# Designing a nanobody against a STAS domain-containing protein from Micrococcales

Target sequence: MTSTGFNVEHHGTIEVHVDDDRSRVVLHGEIDGARRDEASAALAAVVTAALPVDIETADVTFIDSSGVAFLVQIHAIGADEGFAVRLVEPSEVVVDVLTMIGLDDRFELAAPGRGAAELTTLVG

Starting nanobody, numbered sequentially along the chain: EVQLVESGGGLVQAGGSLRLSCVASGITLEDGLNAWYRQPPGNERDWVATILDDDLHYADSVKGRFTVSRDNAKNTLYLQMNSLEPEDTATYYCWDLQERIWGQGTLVTVSS

Predicted structure:
Amino acid sequence: MTSTGFNVEHHGTIEVHVDDDRSRVVLHGEIDGARRDEASAALAAVVTAALPVDIETADVTFIDSSGVAFLVQIHAIGADEGFAVRLVEPSEVVVDVLTMIGLDDRFELAAPGRGAAELTTLVG
Amino acid sequence: EVQLVESGGGLVQAGGSLRLSCVASGITLEDGLNAWYRQPPGNERDWVATILDDDLHYADSVKGRFTVSRDNAKNTLYLQMNSLEPEDTATYYCWDLQERIWGQGTLVTVSS
């Protein structure tokens, strides 16, 4: 006898999928301090793999300083270790925050139908 | 109540220096992400500098002249502005990502 399924809450997730030629870091929902353990695990996986990283943020609905720190950390590790890090199809929430803090041009963008040209126009 | 209060603005001659302060209450800055913006008269707010932990970022127009820093014991964000130019004339605002709030601003006027 179970009572699960009645307590669904809004929340976020951070998942890492390491392929042969890249690591995919998939963010969903609300990315905040509650994701700290998942973020730490993702950072460890990205460092261990040492492959180009695609950060998928299309489904991100909220991001705070913890979430931004995570993105910046992945990028810093990539720069230090010599692998590329890019944002794939970033949601408007992510773009707006990065633009507000002047970090939008730090990330290489890859998005079908929403390319780096759109982000460059917002910056410049 | 969460507040950010800027101070330290004023009139300064070109080539001079000012240090702006942003005191936070109701929120702790130490683990946060904070930015300085400025709004020149008749223009939109422009990003100036960002601090996230030890990571510091600057707009190209202020690199080498401005320094952002944070004193966690005083819960205060600073902007040291050196080699000021008339184009730096603006109301300067601090901003906090965690609460998504602005301060009320402090006016800096740089005369030639």
């Amino acid at each position: 006898m179970t009572s699960t399924g009645f307590n669904v809450e809004h929340h976020g997730t951070i998942e890492v999928h390491v392929d042969d030629d890249r690591s995919r870091v998939v963010l969903h929902g609300e990315i905040d301090g509650a994701r700290r353990d998942e973020a730490s695990a993702a950072l460890a996986a990205v460092v261990t793999a040492a492959l180009p990283v695609d950060i998928e943020t299309a489904d991100v609905t909220f991001i705070d300083s913890s979430g931004v720190a995570f993105l910046v950390q992945i990028h810093a590790i990539g720069a230090d270790e010599g692998f590329a890090v890019r944002l794939v199809e970033p949601s408007e929430v992510v773009v707006d925050v990065l633009t507000m803090i002047g970090l939008d041009d730090r990330f290489e963008l890859a998005a079908p139908g929403r390319g780096a040209a759109e982000l460059t126009t917002l910056v410049g | 109540e969460v507040q950010l209060v800027e101070s330290g603005g004023g009139l300064v001659q070109a080539g001079g220096s000012l240090r702006l302060s942003c005191v936070a209450s109701g929120i702790t800055l130490e683990d946060g992400l904070n930015a300085w913006y400025r709004q020149p008269p008749g223009n939109e707010r422009d990003w100036v500098a960002t601090i996230l932990d030890d990571d510091l970022h600057y707009a190209d127009s202020v690199k080498g002249r401005f320094t952002v820093s944070r004193d966690n014991a005083k819960n205060t964000l600073y902007l040291q502005m050196n080699s000021l130019e008339p184009e730096d004339t603006a109301t300067y605002y601090c901003w906090d990502l965690q609460e998504r709030i602005w301060g009320q601003g402090t006016l800096v006027t740089v005369s030639s």

None of these binders has been made or assayed; all structures and binding effects are predictions.

## L33V+T50K+H57Y

Binder Leu33 in CDR1 rests against target Val68 and Ile101. In CDR2, Thr50 touches target Ile101 and hydrogen-bonds to its backbone, while His57 contacts target Leu103 and hydrogen-bonds to Arg106.

Consider L33V+T50K+H57Y: relative to the incumbent, here the starting design, predicted affinity drops sharply. No reliable pose emerges, and the mutations cannot be judged separately. All three are discarded.

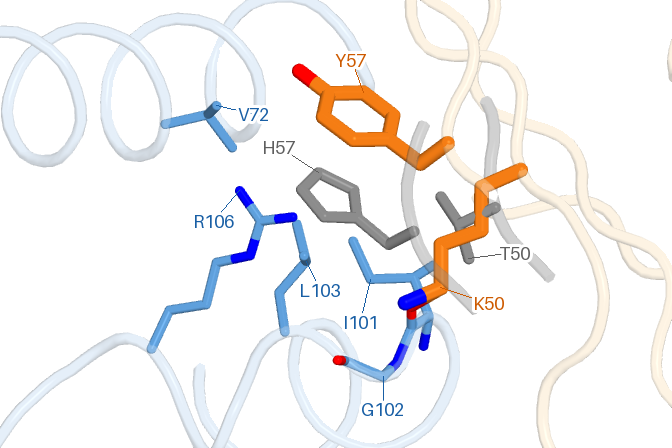
T50K and H57Y near target Ile101, Leu103 and Arg106, with old side chains gray, new ones orange and target residues blue. Dashes in these pictures mark polar contacts in a single prediction; the text goes by what most predictions agree on, which may be fewer bonds.

## L33D

This mutation puts a carboxylate where binder Leu33 meets target Val68 and Ile101. As for its effect, the variant is expected to bind much worse. The model cannot place it with confidence, probably because a charge is costly to bury against two hydrocarbon side chains.

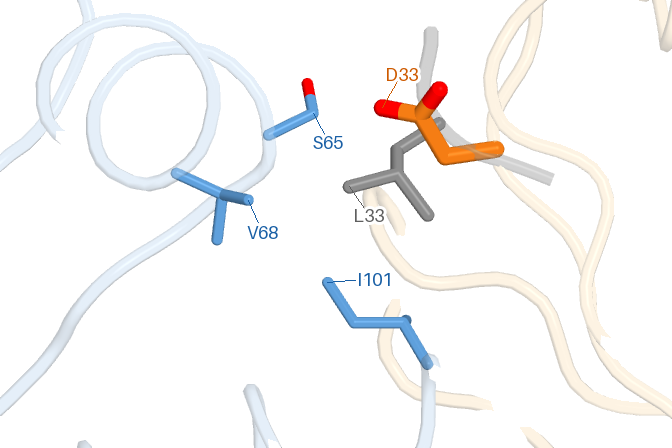
L33D with target Ser65, Val68 and Ile101.

## L97Y

Binder Leu97 in CDR3 lies against target Asp64 and Val97. With L97Y, predicted binding weakens greatly. The pose becomes uncertain, which suggests that a rigid, polar-tipped ring fits poorly in the space leucine occupies.

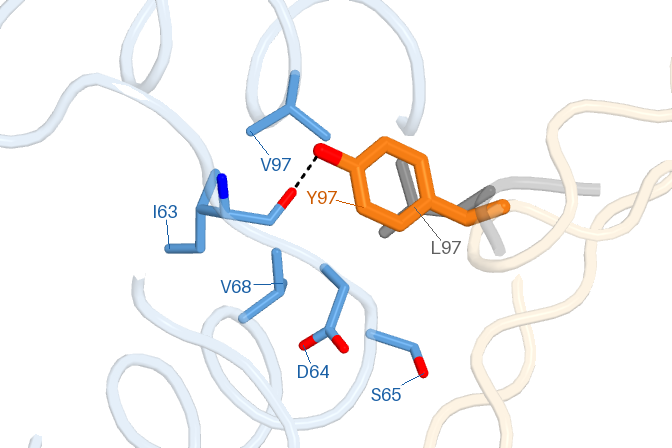
L97Y with target Asp64, Val68 and Val97.

## L52D

Binder Leu52 in CDR2 covers Val68 and Ala69 on a target helix. Against the incumbent, L52D is predicted to leave a far poorer binder. No dependable complex results; aspartate would likely give up water without finding a polar partner on this patch.

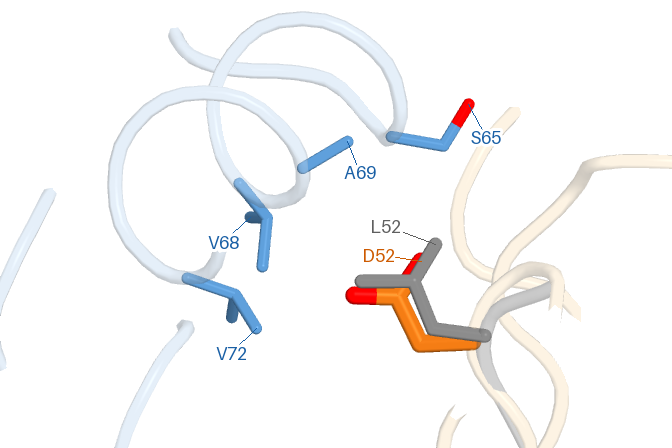
L52D, laid onto the earlier design's pose, with target Val68, Ala69 and Val72.

## D31E+T50N

Binder Asp31 only grazes target Ser65, whereas Thr50 both touches and hydrogen-bonds to target Ile101. When both change, computed affinity falls steeply and the pose is unresolved. Threonine has more contacts to lose, making T50N the likelier cause, but neither mutation is isolated.

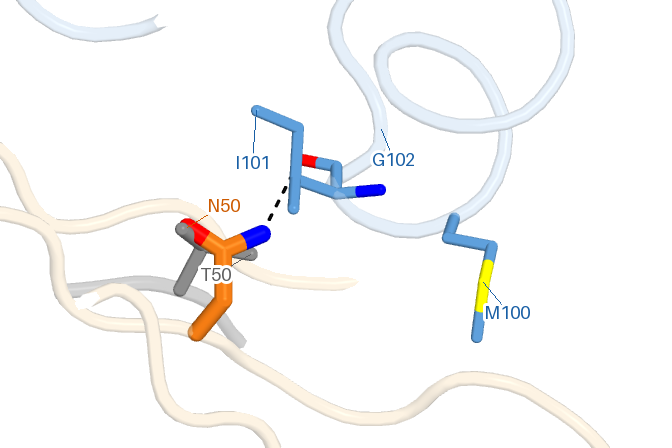
T50N with target Met100, Ile101 and Gly102.

## L33I+H57N+L97N

Binder Leu33 contacts target Val68 and Ile101, His57 contacts target Leu103 and Arg106, and Leu97 contacts target Asp64 and Val97. This variant ends up binding much worse in the model, with no trustworthy pose. The two asparagines may provide too little nonpolar surface, although the isoleucine could also contribute.

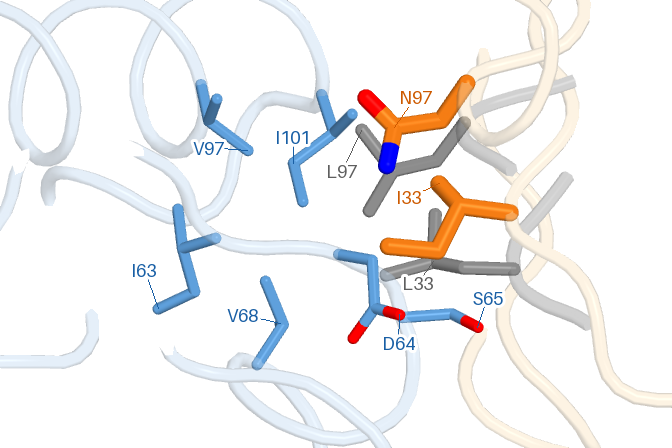
L33I and L97N with target Asp64, Val68, Val97 and Ile101.

## L33T

This mutation replaces binder Leu33, which lies on target Val68 and Ile101, with a smaller residue bearing a hydroxyl. With L33T, predicted binding improves greatly, and the variant becomes the incumbent.

Thr33 gives up target Val68 but keeps Ile101, and it hydrogen-bonds to target Ser65 through both backbone and side chain. Threonine probably suits this boundary between polar and nonpolar surface because it offers a hydroxyl and a methyl group without aspartate's charge.

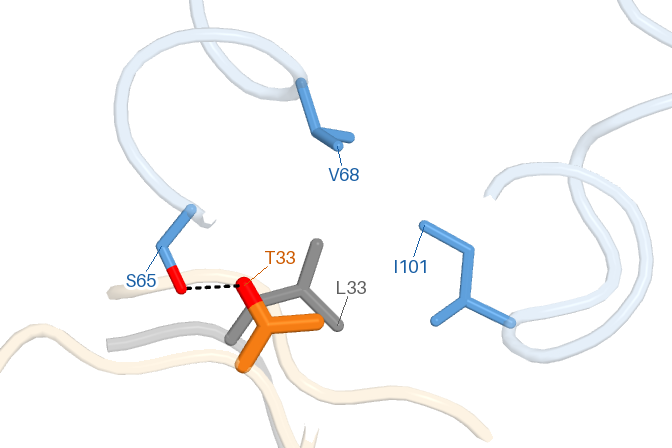
L33T with target Ser65, Val68 and Ile101.

## G32L+T50F+H57Y

Binder Gly32 brushes target Ser65, Thr50 engages target Ile101, and His57 reaches target Leu103 and Arg106. Against the incumbent, enlarging all three is predicted to give a much poorer binder. No convincing pose is found. Crowding is plausible, as is the loss of the threonine's hydrogen bond.

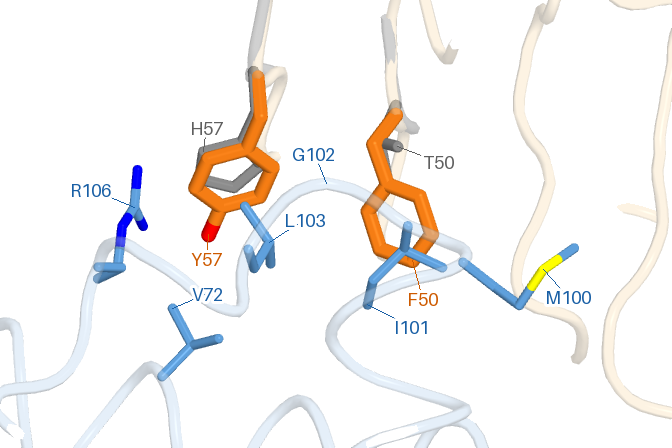
H57Y and T50F, laid onto the earlier design's pose, with target Ile101, Leu103 and Arg106.

## H57R+L97S+R100Y

Binder His57 hydrogen-bonds to target Arg106, Leu97 rests on target Asp64 and Val97, and Arg100 in CDR3 hydrogen-bonds to the backbone of target Ile63. Taken together, the mutations lower predicted affinity substantially and leave the pose in doubt. The new arginine may repel target Arg106, and serine offers little to pack with, but their effects cannot be separated.

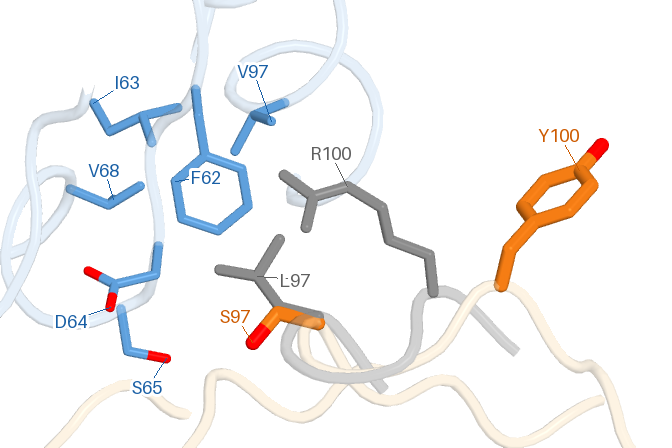
R100Y and L97S, laid onto the earlier design's pose, with target Ile63, Asp64 and Val97.

## T50W

Here binder Thr50, the partner of target Ile101, changes alone. The tryptophan variant is expected to bind far worse and has no reliable pose. The indole likely cannot reproduce the short hydrogen bond to the target backbone and may obstruct the approach.

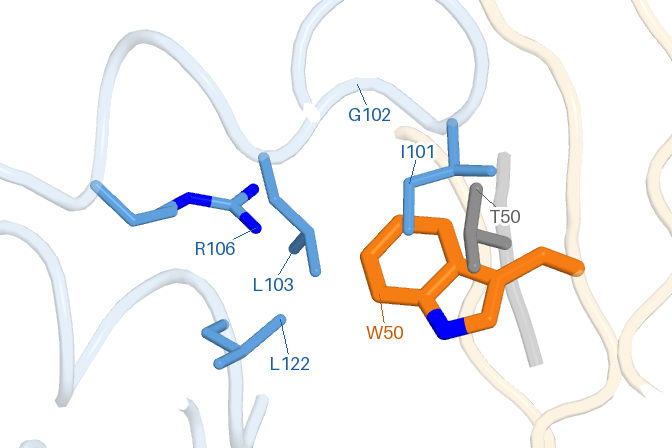
T50W with target Ile101, Gly102 and Leu103.

## L97V+R100Q

Both mutations shorten CDR3 side chains: Leu97, which contacts target Asp64 and Val97, and Arg100, which bonds to the backbone of target Ile63. With this pair, modelled binding weakens considerably.

The new valine only skims target Val97 and Ile101, and the glutamine makes no lasting contact. Binder Thr33 gains packing against target Ser65, apparently too little to offset the lost reach.

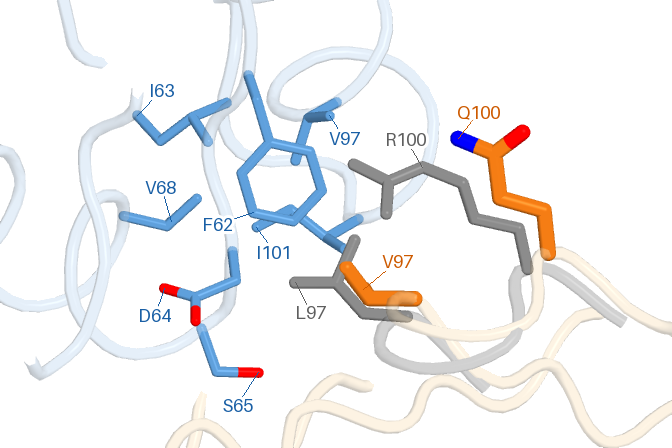
L97V and R100Q with target Ile63, Asp64, Val97 and Ile101.

## L52I+D55F

In the incumbent, binder Leu52 covers target Val68, Ala69 and Val72, while Asp55 just reaches that same Val72. Against it, L52I+D55F is predicted to make a better binder, and both mutations join L33T.

Binder Ile52 retains target Val68 and Ala69, and Phe55 takes over Val72. Binder His57 also gains a hydrogen bond to the backbone of target Gly102. Exchanging a charge for a ring beside a nonpolar helix face is a plausible reason, though neither mutation is tried alone.

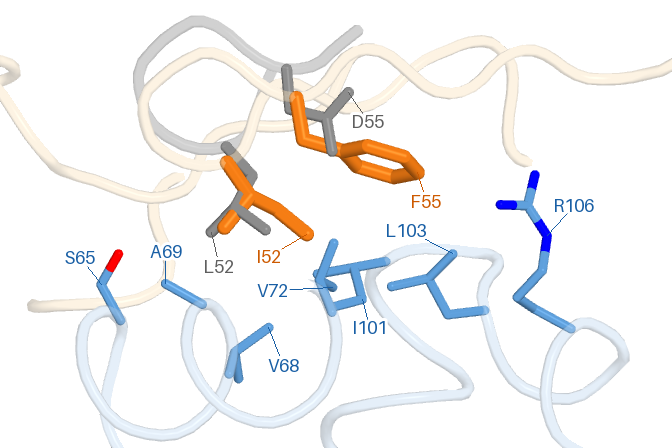
L52I and D55F with target Val68, Ala69 and Val72.

## T33L+F55D+R100I

Binder Thr33 hydrogen-bonds to target Ser65, Phe55 lies on target Val72, and Arg100 now only brushes target Ile63 and Val97. With two reversions and a new isoleucine, computed affinity is much lower and the pose is undetermined. Losing the Thr33 hydroxyl probably matters, given its earlier effect alone, but the other mutations may add to the loss.

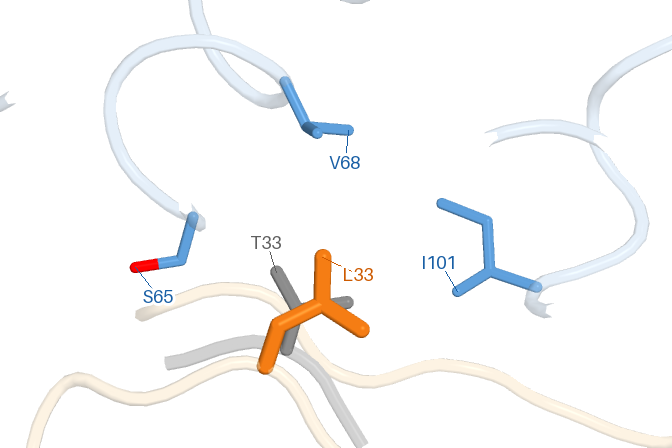
T33L with target Ser65, Val68 and Ile101.

## T50V+F55Y+L97F

Binder Thr50 bonds to the backbone of target Ile101, Phe55 contacts target Val72, and Leu97 contacts target Asp64 and Val97. This combination ends up binding far worse in the prediction.

Binder Tyr55 covers target Val72 and Ala76, and Phe97 keeps leucine's partners. Val50, however, hardly touches target Ile101. Binder Tyr37 also loses its packing on target Met100, and His57 its bond to target Gly102. Valine has threonine's shape without the hydroxyl, so that missing group is a likely, though unisolated, cause.

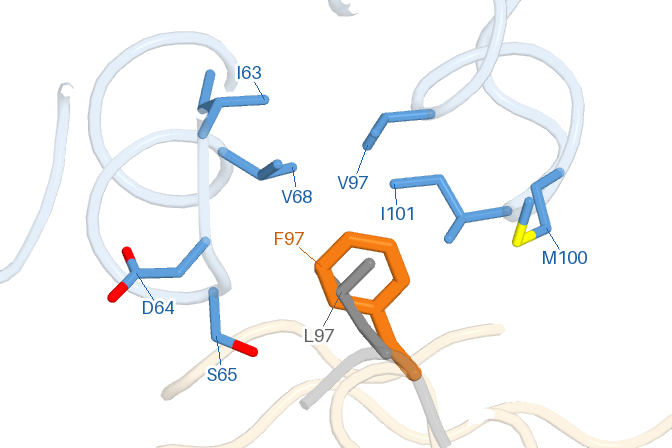
L97F with target Asp64, Val97 and Met100.

## D53G+H57F+Q98D

Binder Asp53 and Gln98 have no persistent target contacts. His57 touches target Gly102 and Leu103, and hydrogen-bonds to the Gly102 backbone and to Arg106. With these mutations, predicted binding improves, and all three enter the incumbent.

Binder Phe57 trades the hydrogen bonds for nonpolar contact with target Val72 while keeping Leu103. Asp98 packs against target Ser65 and hydrogen-bonds to its backbone and side chain, despite the like charge of target Asp64 nearby. Gly53 makes no steady contact. Elsewhere, binder Phe55 extends to target Gln73 and Ala76, and the Tyr58 backbone bonds to target Arg106. The gain may come from either end of the interface, or both.

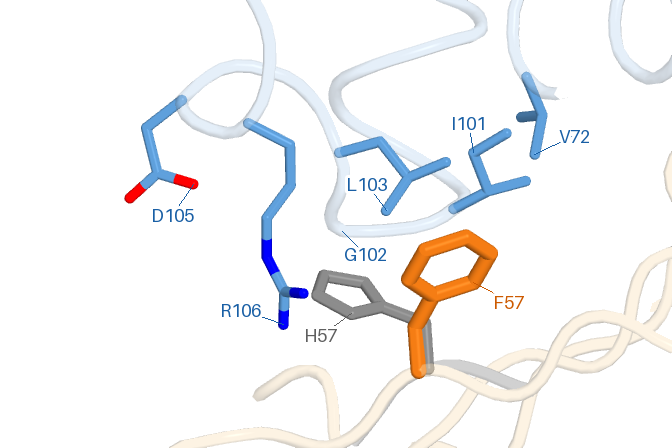
H57F with target Val72, Gly102, Leu103 and Arg106.

## T50I+D98N

Binder Thr50 hydrogen-bonds to target Ile101, and Asp98 holds target Ser65 close to Asp64. Against the incumbent, T50I+D98N is predicted to leave a much poorer binder.

Asn98 removes the like-charge pairing but keeps only the bond to the backbone of target Ser65. Ile50 touches target Ile101 without a hydrogen bond. Binder Trp95 gains contact with target Ile101, but Trp47 loses its packing there, Tyr37 its packing on target Met100, and Tyr58 its bond to target Arg106. Weakening two polar anchors plausibly loosens the whole fit.

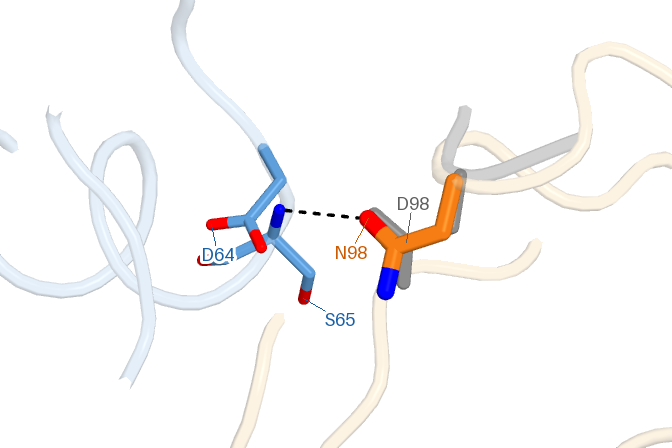
D98N with target Asp64 and Ser65.

## What this target wants from a binder

The best design carries L33T+L52I+D53G+D55F+H57F+Q98D. It is predicted to bind far better than the starting nanobody, with a confidently modelled interface.

Final sequence: EVQLVESGGGLVQAGGSLRLSCVASGITLEDGTNAWYRQPPGNERDWVATIIGDFLFYADSVKGRFTVSRDNAKNTLYLQMNSLEPEDTATYYCWDLDERIWGQGTLVTVSS

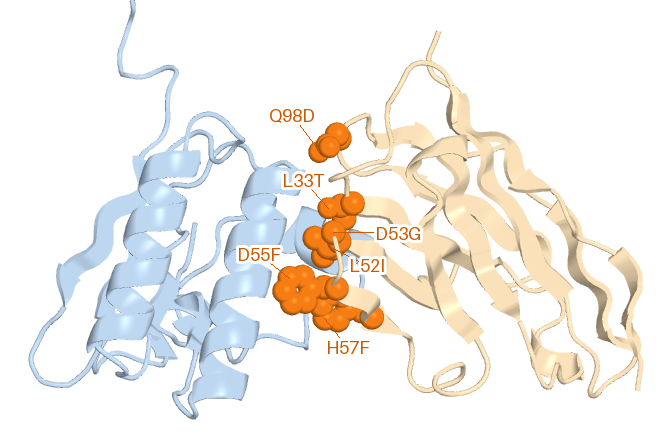
The final complex, with the target pale blue, the binder pale orange and side chains that differ from the start as orange spheres.

The predictions favor an aromatic platform around target Met100 and Ile101, formed by binder Tyr37, Trp47, Trp95 and Trp102, although none of these is varied. Binder Thr50 adds a hydrogen bond to the target backbone there. Every variant replacing it fares much worse, though only tryptophan is tried alone.

At target Ser65, the models favor short hydrogen-bonding side chains. Binder Thr33 is the one gain traced to a single mutation, and Asp98 arrives in an improved combination. The target surface spanning Val68, Ala69, Val72, Ala76 and Leu103 appears to prefer hydrophobic partners: an aliphatic residue at binder position 52 and phenylalanines at 55 and 57. Leucine remains the best-supported choice at binder position 97.

The predictions argue against aspartate at binder positions 33 and 52, bulk or loss of the hydroxyl at 50, and tyrosine or a shortened side chain at 97.